Mutational analysis of a minibinder modelled against rubrerythrin

The starting design is an 81-residue, three-helix minibinder that lies along a largely helical face of rubrerythrin from Bacillota. Its first and third helices make most of the contacts, and the second contributes at the margin. All structures are predictions, and the binding outcomes are computed from their interfaces rather than measured.

Target sequence: MNDCASYYTGLPARLLEYIADETSDSLYYQELARAARDPRTRELLLEFARDEAGHATNFRQSYRQITGMEAPLQKLQPPQVPDYCEAIKERIIAESGDLVKYGEESVCAPERELKDLFYLTSLVEGKHGLRLTTMLCGVR

Starting binder sequence: DERISLELFEKYGKIVSATLEKYGDDPLKAFEAFFSALDDAYREALAEADASGDGDESLERVRAMIDYHKEEFARLVEEAR

The predicted pose of the binder on its target:
Amino acid sequence: MNDCASYYTGLPARLLEYIADETSDSLYYQELARAARDPRTRELLLEFARDEAGHATNFRQSYRQITGMEAPLQKLQPPQVPDYCEAIKERIIAESGDLVKYGEESVCAPERELKDLFYLTSLVEGKHGLRLTTMLCGVR
Amino acid sequence: DERISLELFEKYGKIVSATLEKYGDDPLKAFEAFFSALDDAYREALAEADASGDGDESLERVRAMIDYHKEEFARLVEEAR
Repeated sequence: MNDCASYYTGLPARLLEYIADETSDSLYYQELARAARDPRTRELLLEFARDEAGHATNFRQSYRQITGMEAPLQKLQPPQVPDYCEAIKERIIAESGDLVKYGEESVCAPERELKDLFYLTSLVEGKHGLRLTTMLCGVR
Repeated sequence: DERISLELFEKYGKIVSATLEKYGDDPLKAFEAFFSALDDAYREALAEADASGDGDESLERVRAMIDYHKEEFARLVEEAR
């Protein structure tokens, strides 16, 4: 749907989902970094893991501000990380999806601070996608 | 207009997906095509917003995002030298 109507309700539930997504993405990048081909790539993937963890922290803070309650602790399964080369491809697709998802949230968010948070999150996810393309297997 | 900006973000994601299919051995050419397509999509969105008489704050933020990613790409190209 190309309007904000679907965004006006359910924001706390979506934030819980995003907290879980970002936490899982952080763990994904930590595991992927173990398979990195060189120290520079490993450090970049660990930086992405920290970025994703930071997003989860920021979304927890937004959840508290909106609801007056702490986000419930979520029991997450370890992410399924395929072979390194396939994992890089999967992450580019996932990050591009996250750019769209958080970009759309930023357009529709109810107040400026949350709009800014979603916008910056979307921007960082796009940056991750660009960096990941330099890590593709078969690219020199 | 919220609708126009939402549509532009969806195009952003579709362009990334299409660019991944074209990467092969030439990431520079793929990125040039990616940013060219984003510029075209942005111009189309801006023209639609002008015709509808709507504000441009959301579109300005998308323009800024495109520009930020272009600068990141330029940095990647310099690092590869």

Binder helix 1 runs from the target's N-terminus past Val107 and Leu99 to Ile92. Helix 3 covers target Tyr119, Leu123 and Leu130, with salt bridges at either end. Each variant is compared with the incumbent, the best design up to that point, and only mutations that enter the incumbent are carried forward.

Variant 1 has serine in place of Glu10, which lies against the like-charged target Glu104, and valine in place of Met65, which contacts target Leu99, Tyr119, Ser122 and Leu123. The predicted effect is strongly negative. Ser10 only grazes the target, and Val65 loses Leu99, Ser122 and a backbone hydrogen bond with Tyr119. The short, branched valine probably cannot fill the space that methionine occupies.

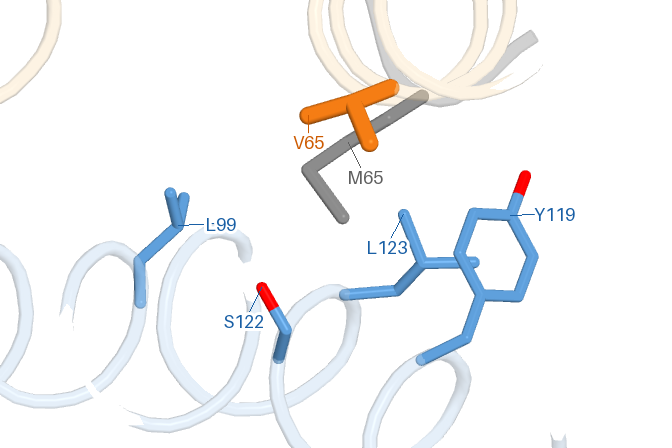
Valine in place of Met65 near target Leu99, Tyr119 and Leu123, with the old side chain gray, the new one orange and target residues blue. Throughout, dashed lines are the polar contacts of just the one model drawn; some don't hold up in repeat predictions, and the text doesn't count them.

Variant 2 puts leucine in place of Phe9, which rests on target Leu99, Gly103 and Val107, and glutamine in place of His69, which touches target Gly126 and Leu130 and hydrogen-bonds to the Leu123 backbone. The predicted effect is neutral. Leu9 shifts to Gly103 and Glu104, while Gln69 retains histidine's contacts, reaches Leu99 and adds a bond to the Lys127 backbone. Its amide appears able to do the ring's polar work.

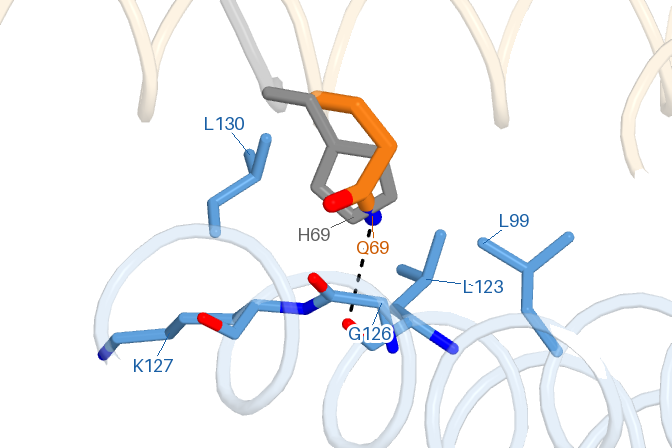
Glutamine in place of His69, with target Leu123, Gly126, Lys127 and Leu130.

Variant 3 combines the same glutamine in place of His69 with glutamine in place of Glu79, the salt-bridge partner of target Arg40 and Arg131. Here the predicted effect is negative by a wide margin. Gln69 again bonds to the target backbone, but Gln79 has no stable partner. Lost charge pairing is a possible cause, although the mutations may also interact.

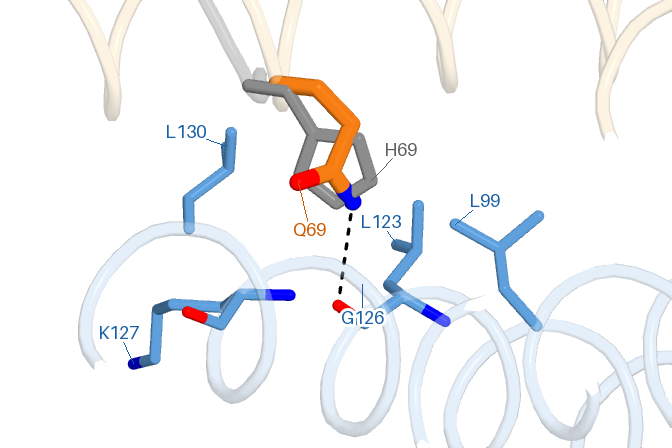
Glutamine in place of His69, beside target Leu99, Leu123 and Leu130.

In variant 4, methionine stands in place of Glu57, which brushes target Arg112, and tyrosine in place of Arg75, which has no lasting contact. The pair has a negative predicted effect. Neither new helix 3 residue engages the target, and the contacts offer little explanation.

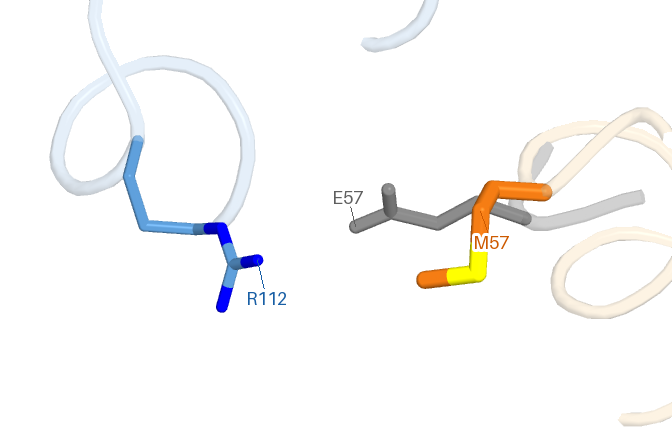
Methionine in place of Glu57, with target Arg112.

Variant 5 carries arginine in place of Glu7, which hydrogen-bonds to target Asn2, and lysine in place of Glu72, which lies on target Lys127 and Leu130 and pairs with Arg131. The predicted effect is sharply negative, and the binder can no longer be placed reliably. Lysine would be repelled by its basic neighbours on the target, a plausible but unisolated cause.

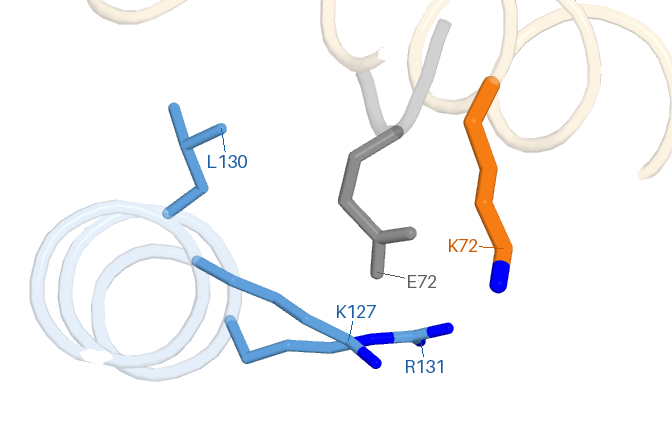
Lysine in place of Glu72, overlaid on the incumbent's pose near target Lys127, Leu130 and Arg131.

Variant 6 has asparagine in place of Leu20, which touches target Ile92, and leucine in place of Glu79, the partner of target Arg40 and Arg131. No appreciable effect is predicted. Asn20 skims Ile93 and Leu79 loses both salt bridges, while binder Tyr12 gains target Val100. Those bridges therefore seem dispensable in this setting, so their loss alone does not account for variant 3.

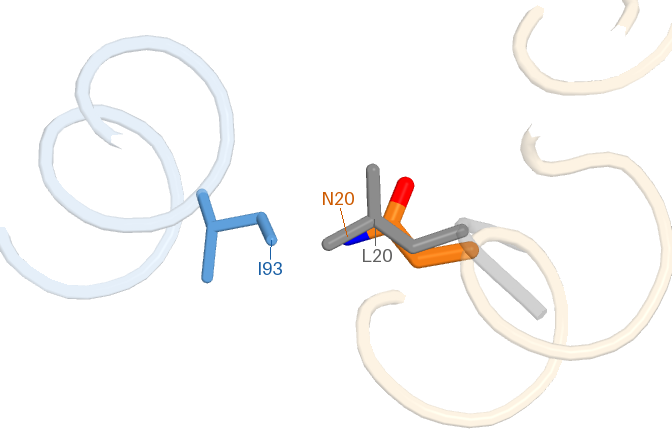
Asparagine in place of Leu20 near target Ile93, with the earlier binder overlaid on the variant's pose.

Variant 7 places two mutations in helix 1: tyrosine in place of Phe9, over target Leu99, Gly103 and Val107, and arginine in place of Ser17, which makes no steady contact. The predicted effect is positive, and this variant becomes the incumbent. Tyr9 keeps those neighbours and adds Val100 and Glu104, whereas Arg17 just reaches Ile93. Glycine leaves room on a helix surface for a flat ring, and broader coverage there is the likelier source of the gain, though neither mutation is tested alone.

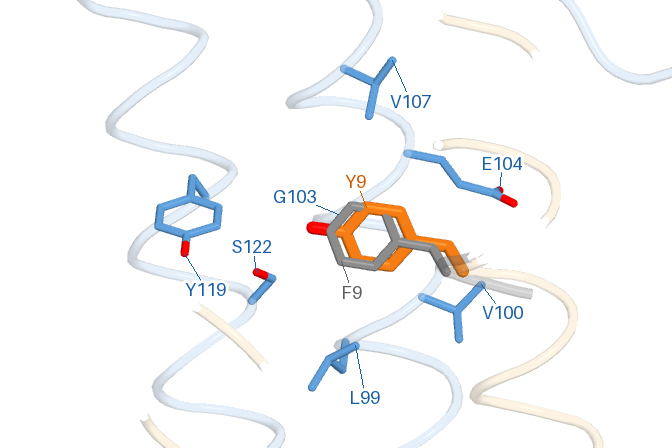
Tyrosine in place of Phe9, with target Leu99, Val100, Gly103, Glu104 and Val107.

Variant 8 introduces phenylalanine in place of Arg3, which touches target Met1 and Asn2, and glutamate in place of Val16, which rests on target Ser96. A large negative effect is predicted. Phe3 holds no contact, and although Glu16 hydrogen-bonds to Ser96, binder Tyr9 loses target Leu99. One new bond may not repay the cost of bringing a charge into largely nonpolar surroundings.

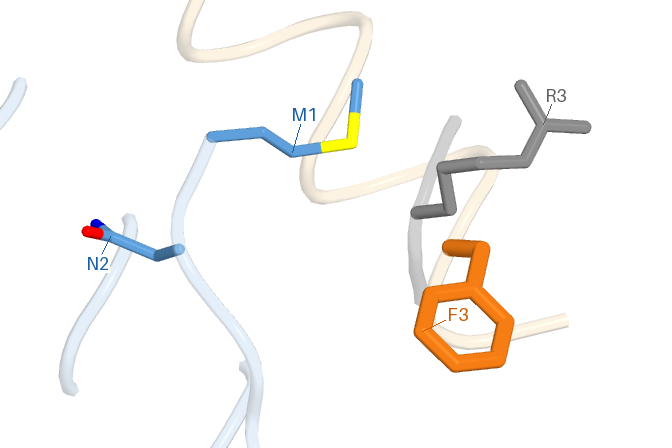
Phenylalanine in place of Arg3, with target Met1 and Asn2.

Variant 9 has serine in place of Leu6, which nestles among target Asn2, Asp3, Glu104, Val107 and Cys108, and valine in place of Glu72, the partner of target Arg131. The predicted effect is heavily negative, with no dependable binding pose. Both side chains are shorter, so lost packing in helix 1, the lost salt bridge in helix 3, or both could be responsible.

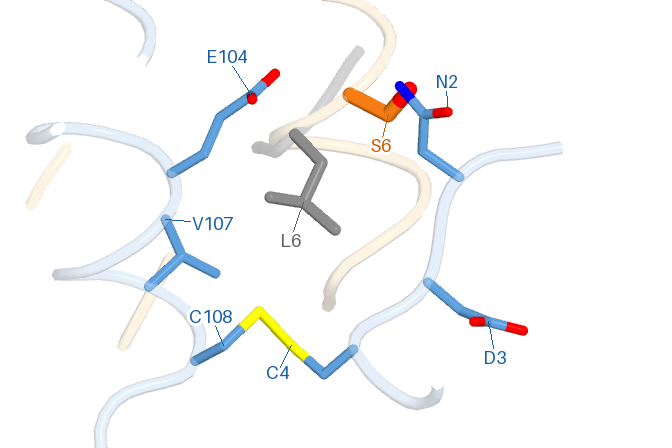
Serine in place of Leu6, overlaid on the incumbent's pose near target Glu104, Val107 and Cys108.

Variant 10 puts lysine in place of Leu6 at that same site, and glycine in place of Glu57, which in this incumbent forms a salt bridge with target Arg112. The predicted effect is negligible. Lys6 still lies against Glu104, Val107 and Cys108, suggesting that its long aliphatic stem can stand in for leucine. Gly57 gives up the bridge without evident cost.

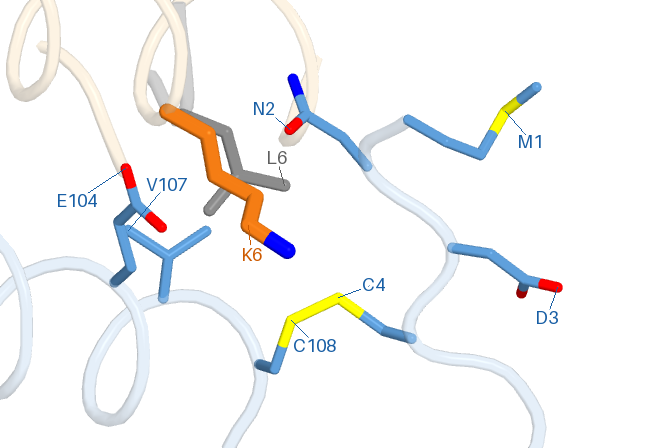
Lysine in place of Leu6, with target Glu104, Val107 and Cys108.

Variant 11 pairs methionine in place of Phe35, in light contact with target Leu130, with serine in place of His69, which now bonds to the backbone of target Leu123 and Lys127. The predicted effect is negative. Met35 makes no stable contact, Ser69 only grazes Leu130, and binder Met65 loses target Tyr119. Serine is probably too short to reach the backbone as histidine and glutamine do.

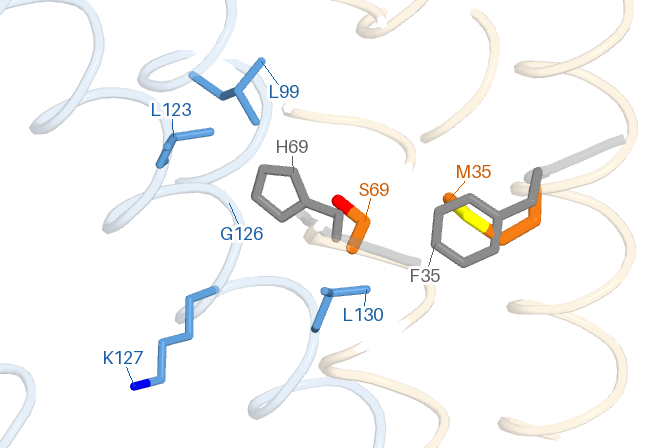
Serine in place of His69 and methionine in place of Phe35, with target Leu123, Lys127 and Leu130.

Variant 12 has glutamate in place of Tyr9, which covers the target patch around Gly103, and glycine in place of Glu10, which lies near target Glu104. The predicted effect is severely negative, and the pose becomes uncertain. Glutamate would trade the ring's packing for a charge beside Glu104, while glycine may loosen helix 1.

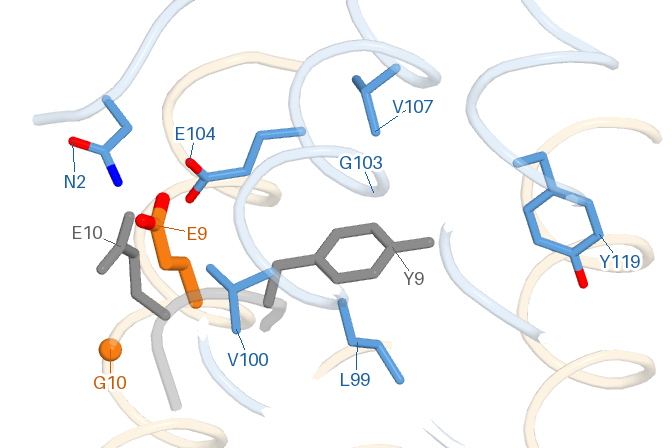
Glutamate in place of Tyr9 and glycine in place of Glu10, overlaid on the incumbent's pose near target Leu99, Gly103 and Glu104.

In variant 13, threonine sits in place of Arg61, which pairs with target Asp116, contacts Tyr119 and lies near the like-charged Arg112. Phenylalanine sits in place of Tyr68, on target Leu123. Together they have essentially no predicted effect. Thr61 retains only the packing on Tyr119, and Phe68 keeps Leu123. Relief of repulsion may offset the lost salt bridge, and the Tyr68 hydroxyl appears unnecessary.

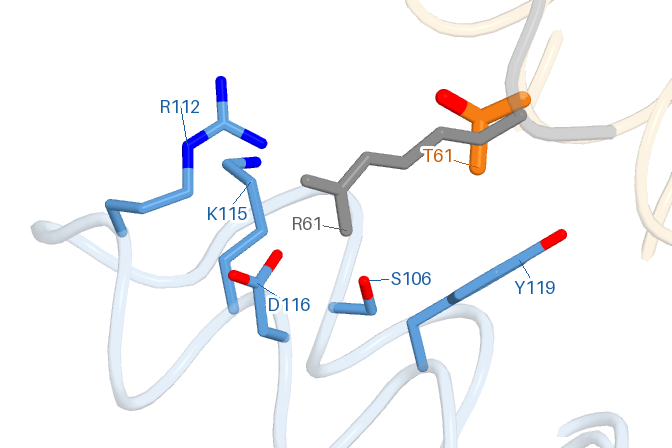
Threonine in place of Arg61, with target Arg112, Asp116 and Tyr119.

Variant 14 carries glycine in place of Glu7, now in slight contact with target Met1 and Asn2, and isoleucine in place of Glu57, the partner of target Arg112. Its predicted effect is strongly negative. Neither new residue holds a contact, and binder Met65 loses target Tyr119. Since variant 10 tolerates losing the Arg112 bridge, weakening of the binder's helices is a possibility, but the contacts do not settle it.

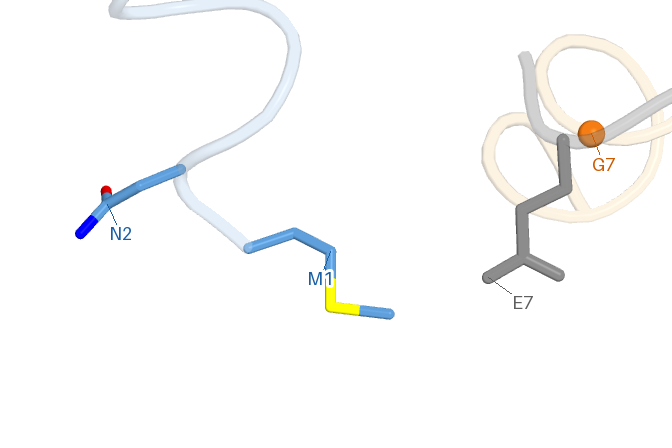
Glycine in place of Glu7, with target Met1 and Asn2.

Variant 15 has glutamine in place of Glu2, a loop residue on target Cys4 and Val107, and leucine in place of Arg61, beside target Asp116 and Tyr119. The predicted effect is neither positive nor negative. Gln2 keeps its neighbours, and Leu61 preserves the packing and backbone hydrogen bond with Tyr119. Neither position seems to need its charge.

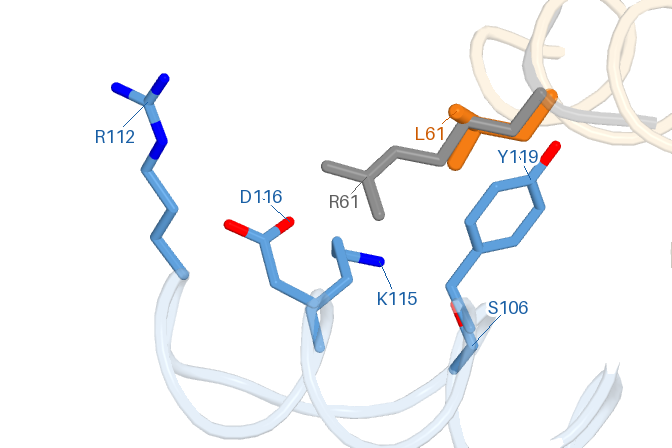
Leucine in place of Arg61, with target Arg112, Asp116 and Tyr119.

Variant 16 uses methionine in place of both Ser5, which touches target Val107, and Arg61, again beside target Asp116 and Tyr119. This time the predicted effect is negative. Met5 stays on Val107 and Met61 makes the same contacts as leucine, but binder Ser58 loses target Val107. Crowding by the larger residue at position 5 is a tentative explanation.

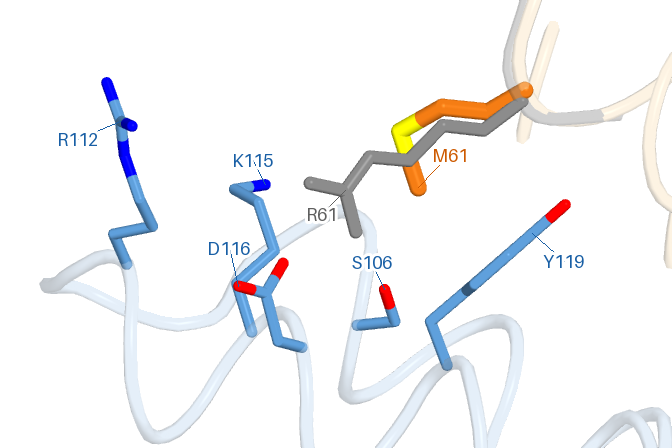
Methionine in place of Arg61, with target Arg112, Asp116 and Tyr119.

Variant 17 puts phenylalanine in place of Glu2, on target Cys4 and Val107, and lysine in place of Phe31, where helix 2 meets target Leu130 and Thr133. The predicted effect is close to nil. Both new residues keep these contacts, which suggests that the two sites accept quite different chemistries.

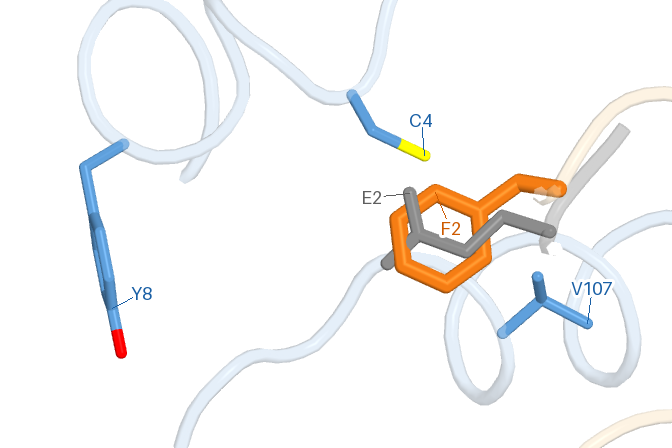
Phenylalanine in place of Glu2, with target Cys4, Tyr8 and Val107.

Variant 18 has alanine in place of Leu6, next to target Val107 and Cys108, and leucine in place of Met65, among target Leu99, Tyr119 and Leu123. The predicted effect is markedly negative, and no trustworthy pose emerges. The result echoes both serine at position 6 and valine at position 65, so either shorter side chain could be the cause.

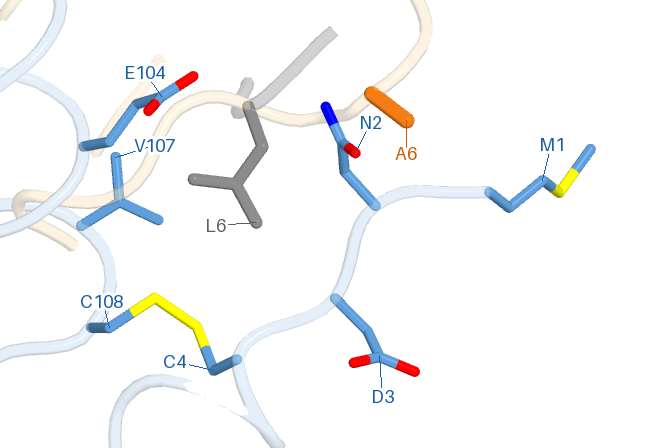
Alanine in place of Leu6, overlaid on the incumbent's pose near target Glu104, Val107 and Cys108.

Variant 19 introduces tyrosine in place of Val16, which rests on target Ser96, and isoleucine in place of Ala30, a helix 2 residue without a steady contact. The predicted effect is positive, and the variant replaces the incumbent. Tyr16 lies against target Ile92, Ser96 and Leu130 and hydrogen-bonds to Thr133 and the Gly129 backbone, while Ile30 also reaches Thr133. The larger side chains probably fill vacant space, with the tyrosine spanning two target helices, but their separate shares are unknown.

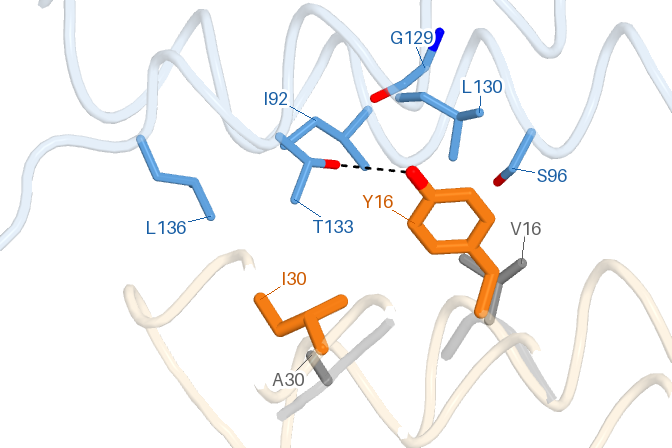
Tyrosine in place of Val16 and isoleucine in place of Ala30, with target Ile92, Ser96, Gly129, Leu130 and Thr133.

Variant 19 is the best design overall, differing from the start by Tyr9, Tyr16, Arg17 and Ile30. Its interface is modelled with confidence, and its predicted binding is far better than that of the starting design.

Final binder sequence: DERISLELYEKYGKIYRATLEKYGDDPLKIFEAFFSALDDAYREALAEADASGDGDESLERVRAMIDYHKEEFARLVEEAR

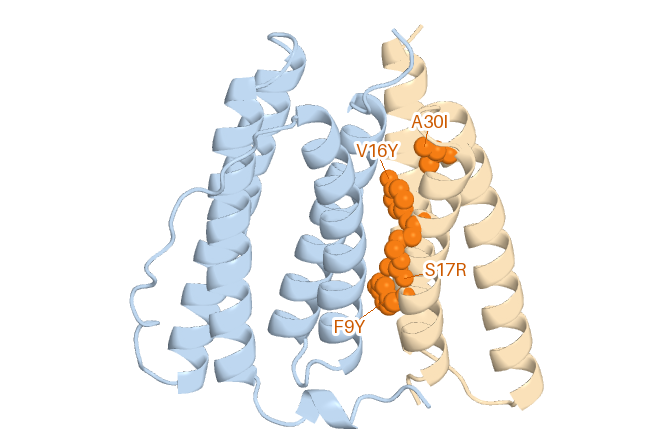
The final complex, with the target pale blue, the binder pale orange and side chains that differ from the start as orange spheres.

For this target, the predictions favor broad packing along the helical face. In the binder, that means tyrosine at position 9 over target Gly103, tyrosine at 16 reaching toward target Gly129 and Thr133, and isoleucine at 30, with Arg17 retained alongside them. They also favor leucine or a long aliphatic stem at position 6, methionine at 65, a polar side chain at 69 long enough to reach the target backbone, and glutamate at 72 facing target Arg131. Binder positions 2, 31 and 61 appear more permissive, and the salt bridges from 57, 61 and 79 can each be lost in some settings. The changes to avoid, all inferred from paired mutations, are small residues at 6 or 69, shorter branched ones at 65, acidic ones at 9 or 16, glycine at 7 or 10, and removal or reversal of the charge at 72.